The target is a DUF4268 domain-containing protein from Bacteroidota.

Target sequence: MYSRAETTKIRTEFWIAFGQYMKPVPNAQGRKINWPNYKTGIKDIYFRMRAERGFASIGIELGHADPELQELFFDQFKELKNLLKASLGEEWEWRLHALNEFGQPISKIEKIYPGLNVMEKEDWPKIISFLKPRIIALDEFWDNVKPGFEDF

Starting binder, a 75-residue minibinder: GRVEKAAEELREVLKKYKGKFDIESLLATADELREIAEEYGLPVKQIAYIFDNLSDEADDPETYAQIIFQILAYE

Co-folded model of the target and the binder:
Amino acid sequence: MYSRAETTKIRTEFWIAFGQYMKPVPNAQGRKINWPNYKTGIKDIYFRMRAERGFASIGIELGHADPELQELFFDQFKELKNLLKASLGEEWEWRLHALNEFGQPISKIEKIYPGLNVMEKEDWPKIISFLKPRIIALDEFWDNVKPGFEDF
Amino acid sequence: GRVEKAAEELREVLKKYKGKFDIESLLATADELREIAEEYGLPVKQIAYIFDNLSDEADDPETYAQIIFQILAYE
Repeated sequence: MYSRAETTKIRTEFWIAFGQYMKPVPNAQGRKINWPNYKTGIKDIYFRMRAERGFASIGIELGHADPELQELFFDQFKELKNLLKASLGEEWEWRLHALNEFGQPISKIEKIYPGLNVMEKEDWPKIISFLKPRIIALDEFWDNVKPGFEDF
Repeated sequence: GRVEKAAEELREVLKKYKGKFDIESLLATADELREIAEEYGLPVKQIAYIFDNLSDEADDPETYAQIIFQILAYE
């Protein structure tokens, strides 16, 4: 099958390819950004994209070490749930205090598309077609609501 | 501690590869993180989390730590 080095290379090539597809797209402020390396600009709030052997996913991830603070931010997103749904055009899954692989609480608002495999280049257009419109929509949402998260 | 020493080396990796998005630089970054993980006896996934967190604390839009995170944390 694939060695670790081959797997790393193919996964890296995918994100480079995604970046090339996104290259002509400005963010909501009209600026050219590095979409595969998206930065929300708020500590412990991440927009995470994944391309794996059995799915692709995209989501908002909260990584605050303090679970009460993490819940406070999660609740702020809940106040914006209808706006987020309108911006995304679909329902996403909401999870307060899930656990990462180190047993630390993280919270997620995410969409998963099963059955896609990043190791299969024929799947790349489908993975990109899933990720591209969604990261654009997240960025537009974020541009509208980010000030509400800056003073916590 | 081992984590603190690894973090010091990871900061140097951030500086070394800042703004370099070509395939060779990204693969070299991933390899250096694996070497640091081995050197300090830490899981590669933990190193990827530390690296991503360090880049986020710097709030440097030119770092690509999230791409490296995606590659290593989920492999």

The site on the target combines a helical face from Arg4 to Ile16, a loop around Asn37, a strand carrying Arg48, and an outlying Phe102. Every structure and effect on binding described here comes from computation rather than experiment. Each candidate mutates the best design so far, and only improvements are carried forward.

## Candidate 1: Gln70 to Trp

In binder helix 4, Gln70 rests against target Trp15 and hydrogen-bonds to Arg11 and the Met49 backbone. Against the starting design, tryptophan likely loses heavily on binding. No reliable bound arrangement emerges, perhaps because the large ring does not fit.

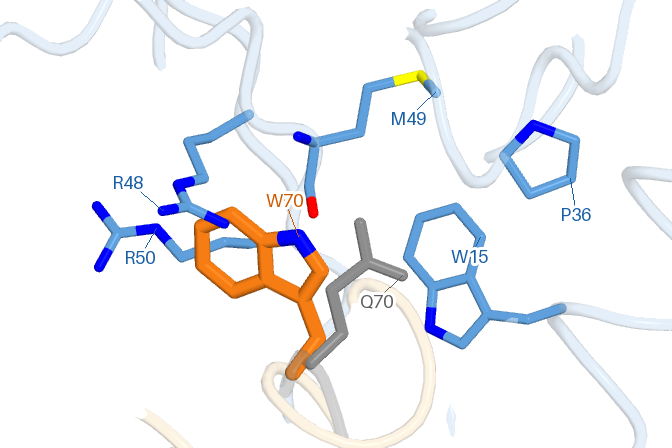
Gln70 to Trp, with the old side chain gray, the new one orange, and target residues including Trp15 and Met49 blue. These views use one predicted model apiece and draw its polar contacts as dashes; the text counts only contacts that most of the models share.

## Candidate 2: Phe69 to Gln

Phe69, also in helix 4, lies against target Arg48. Glutamine here yields a binder predicted to be looser. Its placement on the target is uncertain, but a flat ring plausibly supports the arginine better than a flexible amide does.

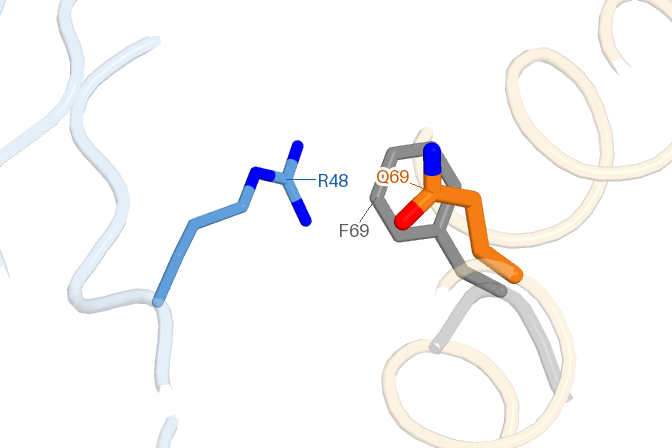
Phe69 to Gln, beside target Arg48.

## Candidate 3: Asp56 to Ser

Asp56 in helix 3 only grazes target Lys39, Lys43, Asp44 and Tyr46. Introducing serine is a neutral change for predicted binding. Serine just brushes Tyr46, suggesting that the carboxylate contributes little here.

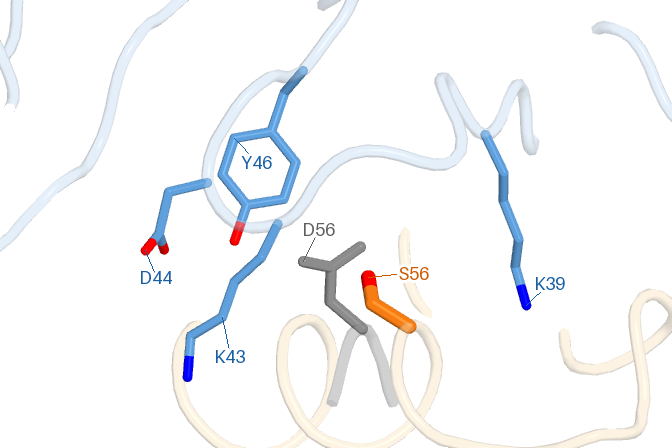
Asp56 to Ser, near target Lys39, Lys43, Asp44 and Tyr46.

## Candidate 4: Tyr74 to His

Near the binder's C-terminus, Tyr74 leans on target Arg50 and Glu52. Against the best design so far, histidine likely ties on binding. It keeps both contacts and adds a hydrogen bond to Arg50, so either ring seems adequate.

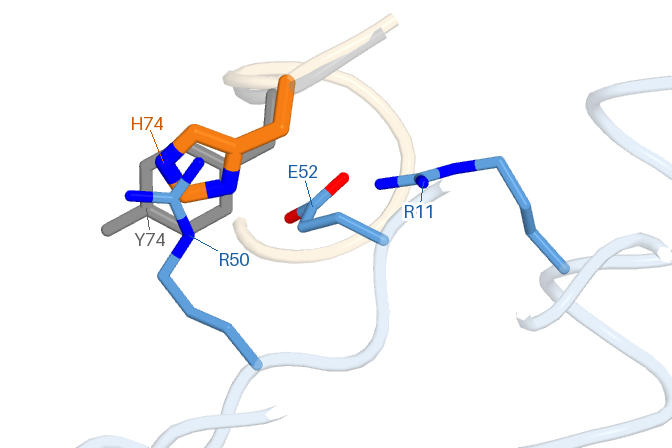
Tyr74 to His, with target Arg11, Arg50 and Glu52.

## Candidate 5: Asn53 to Lys

Asn53 in helix 3 scarcely reaches target Tyr46. Lysine yields a tighter binder in the model and is carried forward. It forms a salt bridge with target Asp44, which probably outweighs the lost packing of binder Tyr49 against target Phe102.

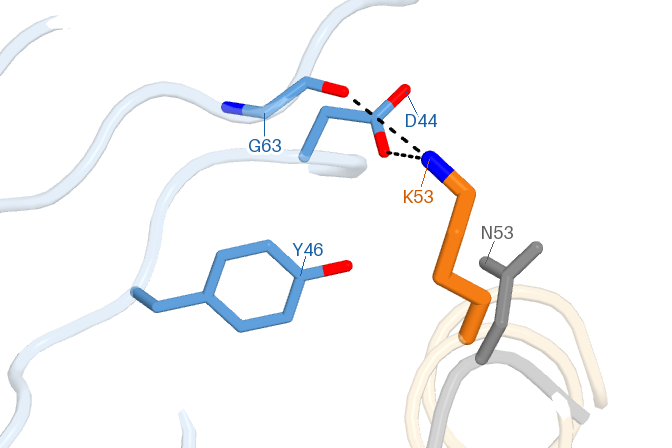
Asn53 to Lys, near target Asp44, Tyr46 and Gly63.

## Candidate 6: Arg34 to Lys

Arg34 in helix 2 hydrogen-bonds to target Thr8 and lies against target Arg4 despite their like charges. Lysine is a predicted setback for binding. It loses the packing and the hydrogen bond, apparently leaving the repulsion uncompensated.

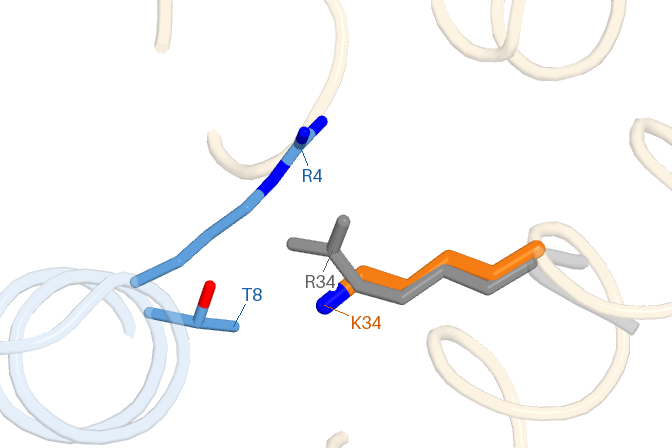
Arg34 to Lys, beside target Arg4 and Thr8.

## Candidate 7: Tyr64 to Pro

Tyr64 opens helix 4 and contacts target Asn37. Against the best design so far, proline likely wins on binding by a wide margin, and it is kept alongside Lys53. Proline itself hardly meets Asn37, but binder Phe21 now packs against that residue, and the backbones of binder Pro61 and Ala65 hydrogen-bond to it. Proline suits a helix's first turn and may hold this region in a favorable shape.

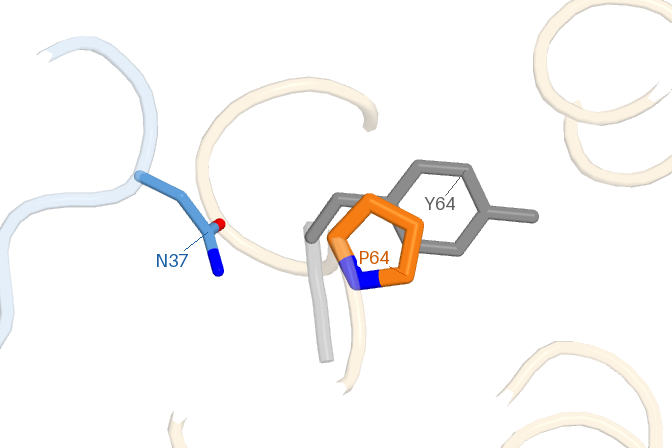
Tyr64 to Pro, next to target Asn37.

## Candidate 8: Gln70 to Asn

Binder Gln70 at this stage touches target Trp15 and hydrogen-bonds to Arg11 and the Pro36 backbone. Asparagine yields a binder expected to match the best design so far. The Pro36 bond disappears while the other contacts survive, suggesting that a shorter amide suffices.

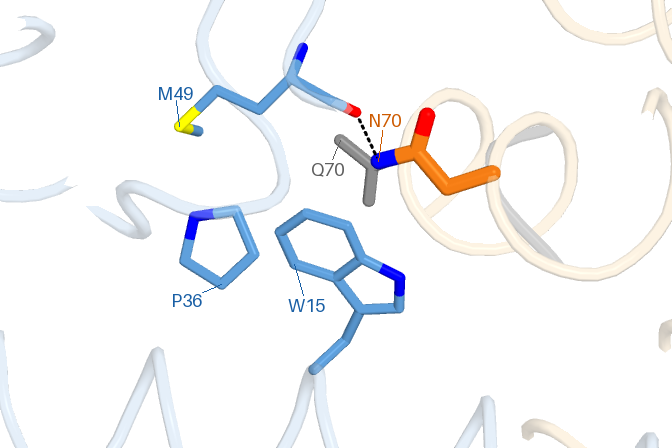
Gln70 to Asn, among target Trp15, Pro36 and Met49.

## Candidate 9: Gln46 to Met

Gln46 in helix 3 sits against target Phe102. Methionine is a neutral change for computed binding. It covers the same ring, so this contact may depend more on size than on polarity.

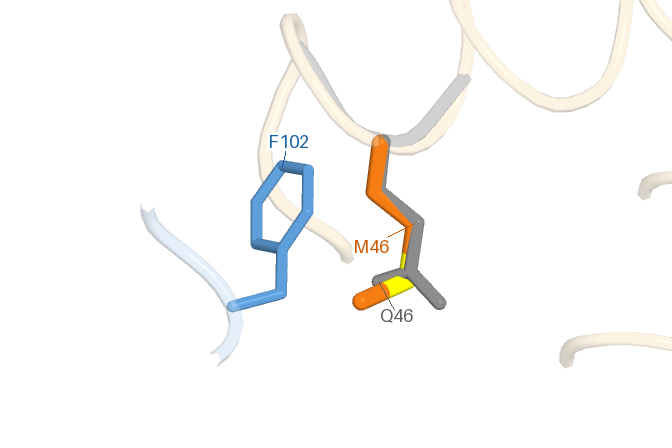
Gln46 to Met, beside target Phe102.

## Candidate 10: Leu26 to Glu

Leu26 in helix 2 nestles against target Thr12 and Ile16. Compared with the best design so far, glutamate likely loses a great deal of binding strength. It retains Thr12 but loses Ile16, and some binder packing around target Asn37 also goes. Placing a charge against this largely nonpolar patch is probably costly.

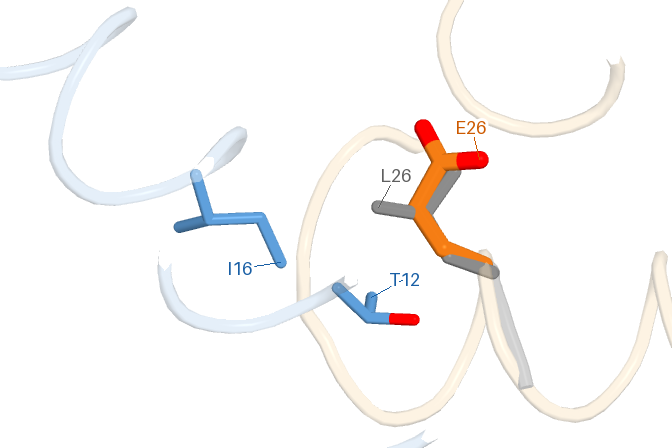
Leu26 to Glu, facing target Thr12 and Ile16.

## Candidate 11: Gln66 to Asn

Gln66 in helix 4 lies along target Asn37, hydrogen-bonding to it, to Arg48 and to the Phe47 backbone. Asparagine yields a binder of about equal predicted strength. It preserves these contacts and adds a bond to the target's Tyr38 backbone, so either amide appears to serve.

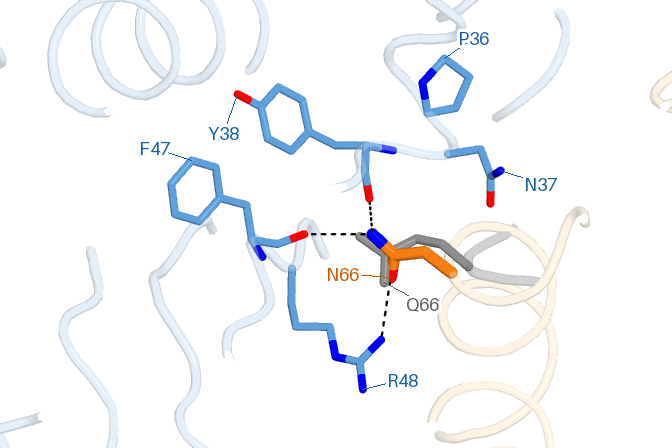
Gln66 to Asn, with target Asn37, Tyr38, Phe47 and Arg48.

## Candidate 12: Gln66 to Leu

Leucine replaces the same glutamine, whose amide bonds to target Phe47 and Arg48. This mutation is a setback for modelled binding. Leucine packs against target Asn37 and Tyr38 and keeps its backbone bond to Asn37, but cannot make the amide's hydrogen bonds, which likely explains the loss.

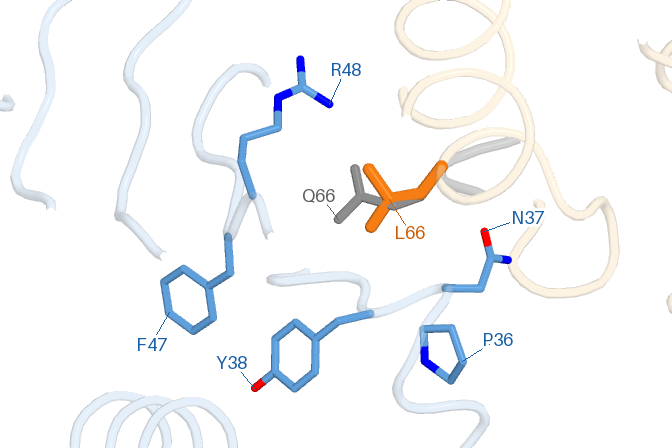
Gln66 to Leu, with target Asn37, Tyr38, Phe47 and Arg48.

## Candidate 13: Ile71 to Lys

Ile71 in helix 4 presses on target Thr12, while its backbone bonds to target Arg11. Against the best design so far, lysine likely loses badly on binding. It keeps the backbone bond but shifts to target Thr8, and binder Ala65 and Ile67 lose their bonds to target Asn37. A long, charged side chain seems a poor substitute for compact hydrophobic packing.

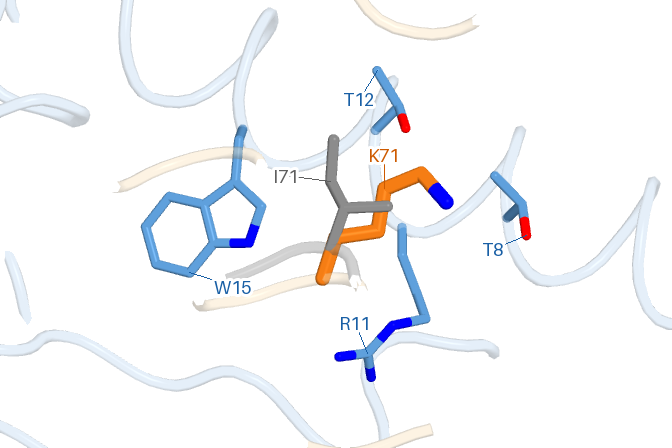
Ile71 to Lys, near target Thr8, Arg11, Thr12 and Trp15.

## Candidate 14: Ser55 to Gln

Ser55 in helix 3 hydrogen-bonds to target Lys39. Glutamine yields an essentially equivalent binder by prediction. It keeps the bond and adds packing against Lys39, a gain perhaps offset by the cost of ordering a longer side chain.

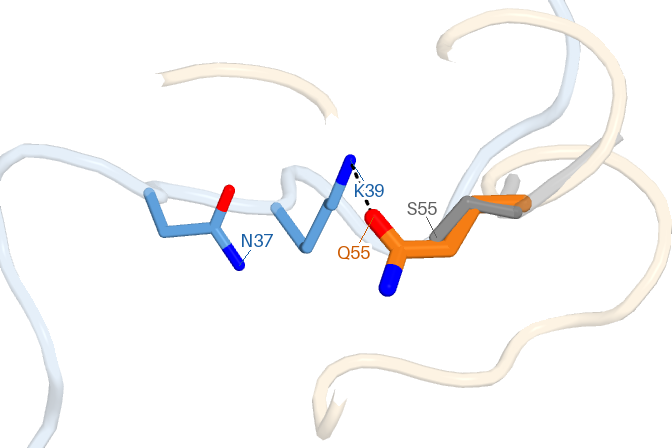
Ser55 to Gln, beside target Asn37 and Lys39.

## Candidate 15: Pro64 to Lys

Binder Pro64 makes only glancing contact with target Asn37. Introducing lysine is an expected setback for binding. Its own contact is equally faint, but others vanish, including the backbone bond from binder Pro61 to target Asn37. This fits the idea that proline acts through backbone shape.

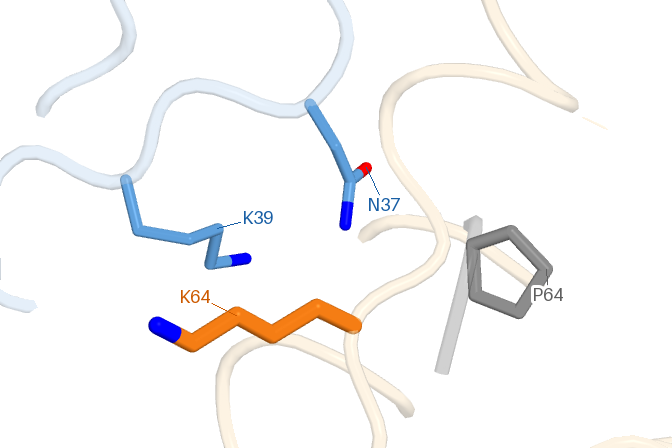
Pro64 to Lys near target Asn37 and Lys39, with the old binder overlaid on the new pose.

## Candidate 16: Ala65 to Gly

Early in helix 4, Ala65 bonds through its backbone to target Asn37. Against the best design so far, glycine likely wins on binding, and it is kept. Glycine only skims target Asn37 and Lys39, but binder Thr63 gains hydrogen bonds to Lys39, and binder Ile67 meets target Trp15. Removing the methyl group may let this region settle better, although binder Asp52 loses its salt bridge to Lys39.

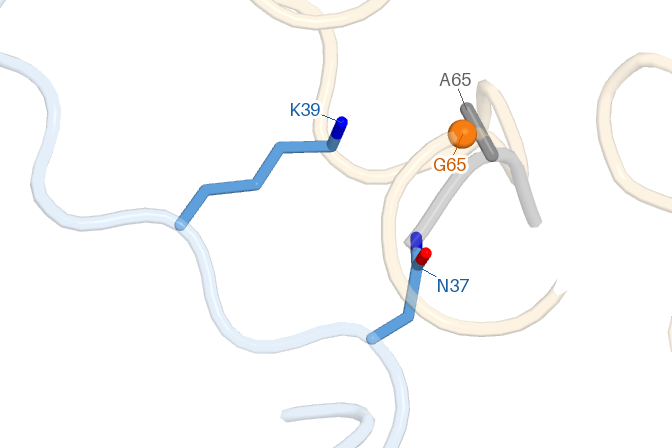
Ala65 to Gly, near target Asn37 and Lys39.

## What the target wants

The best design overall combines Asn53 to Lys, Tyr64 to Pro and Ala65 to Gly. It is predicted to bind far better than the starting design, with a confidently modelled interface.

Final sequence: GRVEKAAEELREVLKKYKGKFDIESLLATADELREIAEEYGLPVKQIAYIFDKLSDEADDPETPGQIIFQILAYE

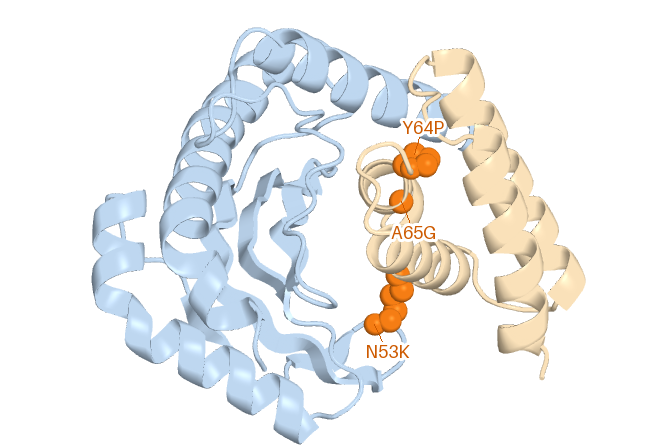
The final complex, with the target pale blue, the binder pale orange, and side chains that differ from the start as orange spheres.

Along the target's helix, the predictions favor hydrophobic side chains at binder positions 26 and 71, with arginine at 34. Toward the target's loop and strand, they favor phenylalanine at binder position 69, an amide of either length at 66 and 70, and lysine at 53 to pair with target Asp44. Binder Pro64 and Gly65 appear to help indirectly, by letting their neighbors engage target Asn37 and Lys39. Binder positions 46, 55, 56 and 74 tolerate the replacement tried at each.

The predictions argue most strongly against glutamate at 26, lysine at 71 and bulky tryptophan at 70. They also disfavor trading the amide at 66 for a nonpolar group, the ring at 69 for an amide, or either Arg34 or Pro64 for lysine.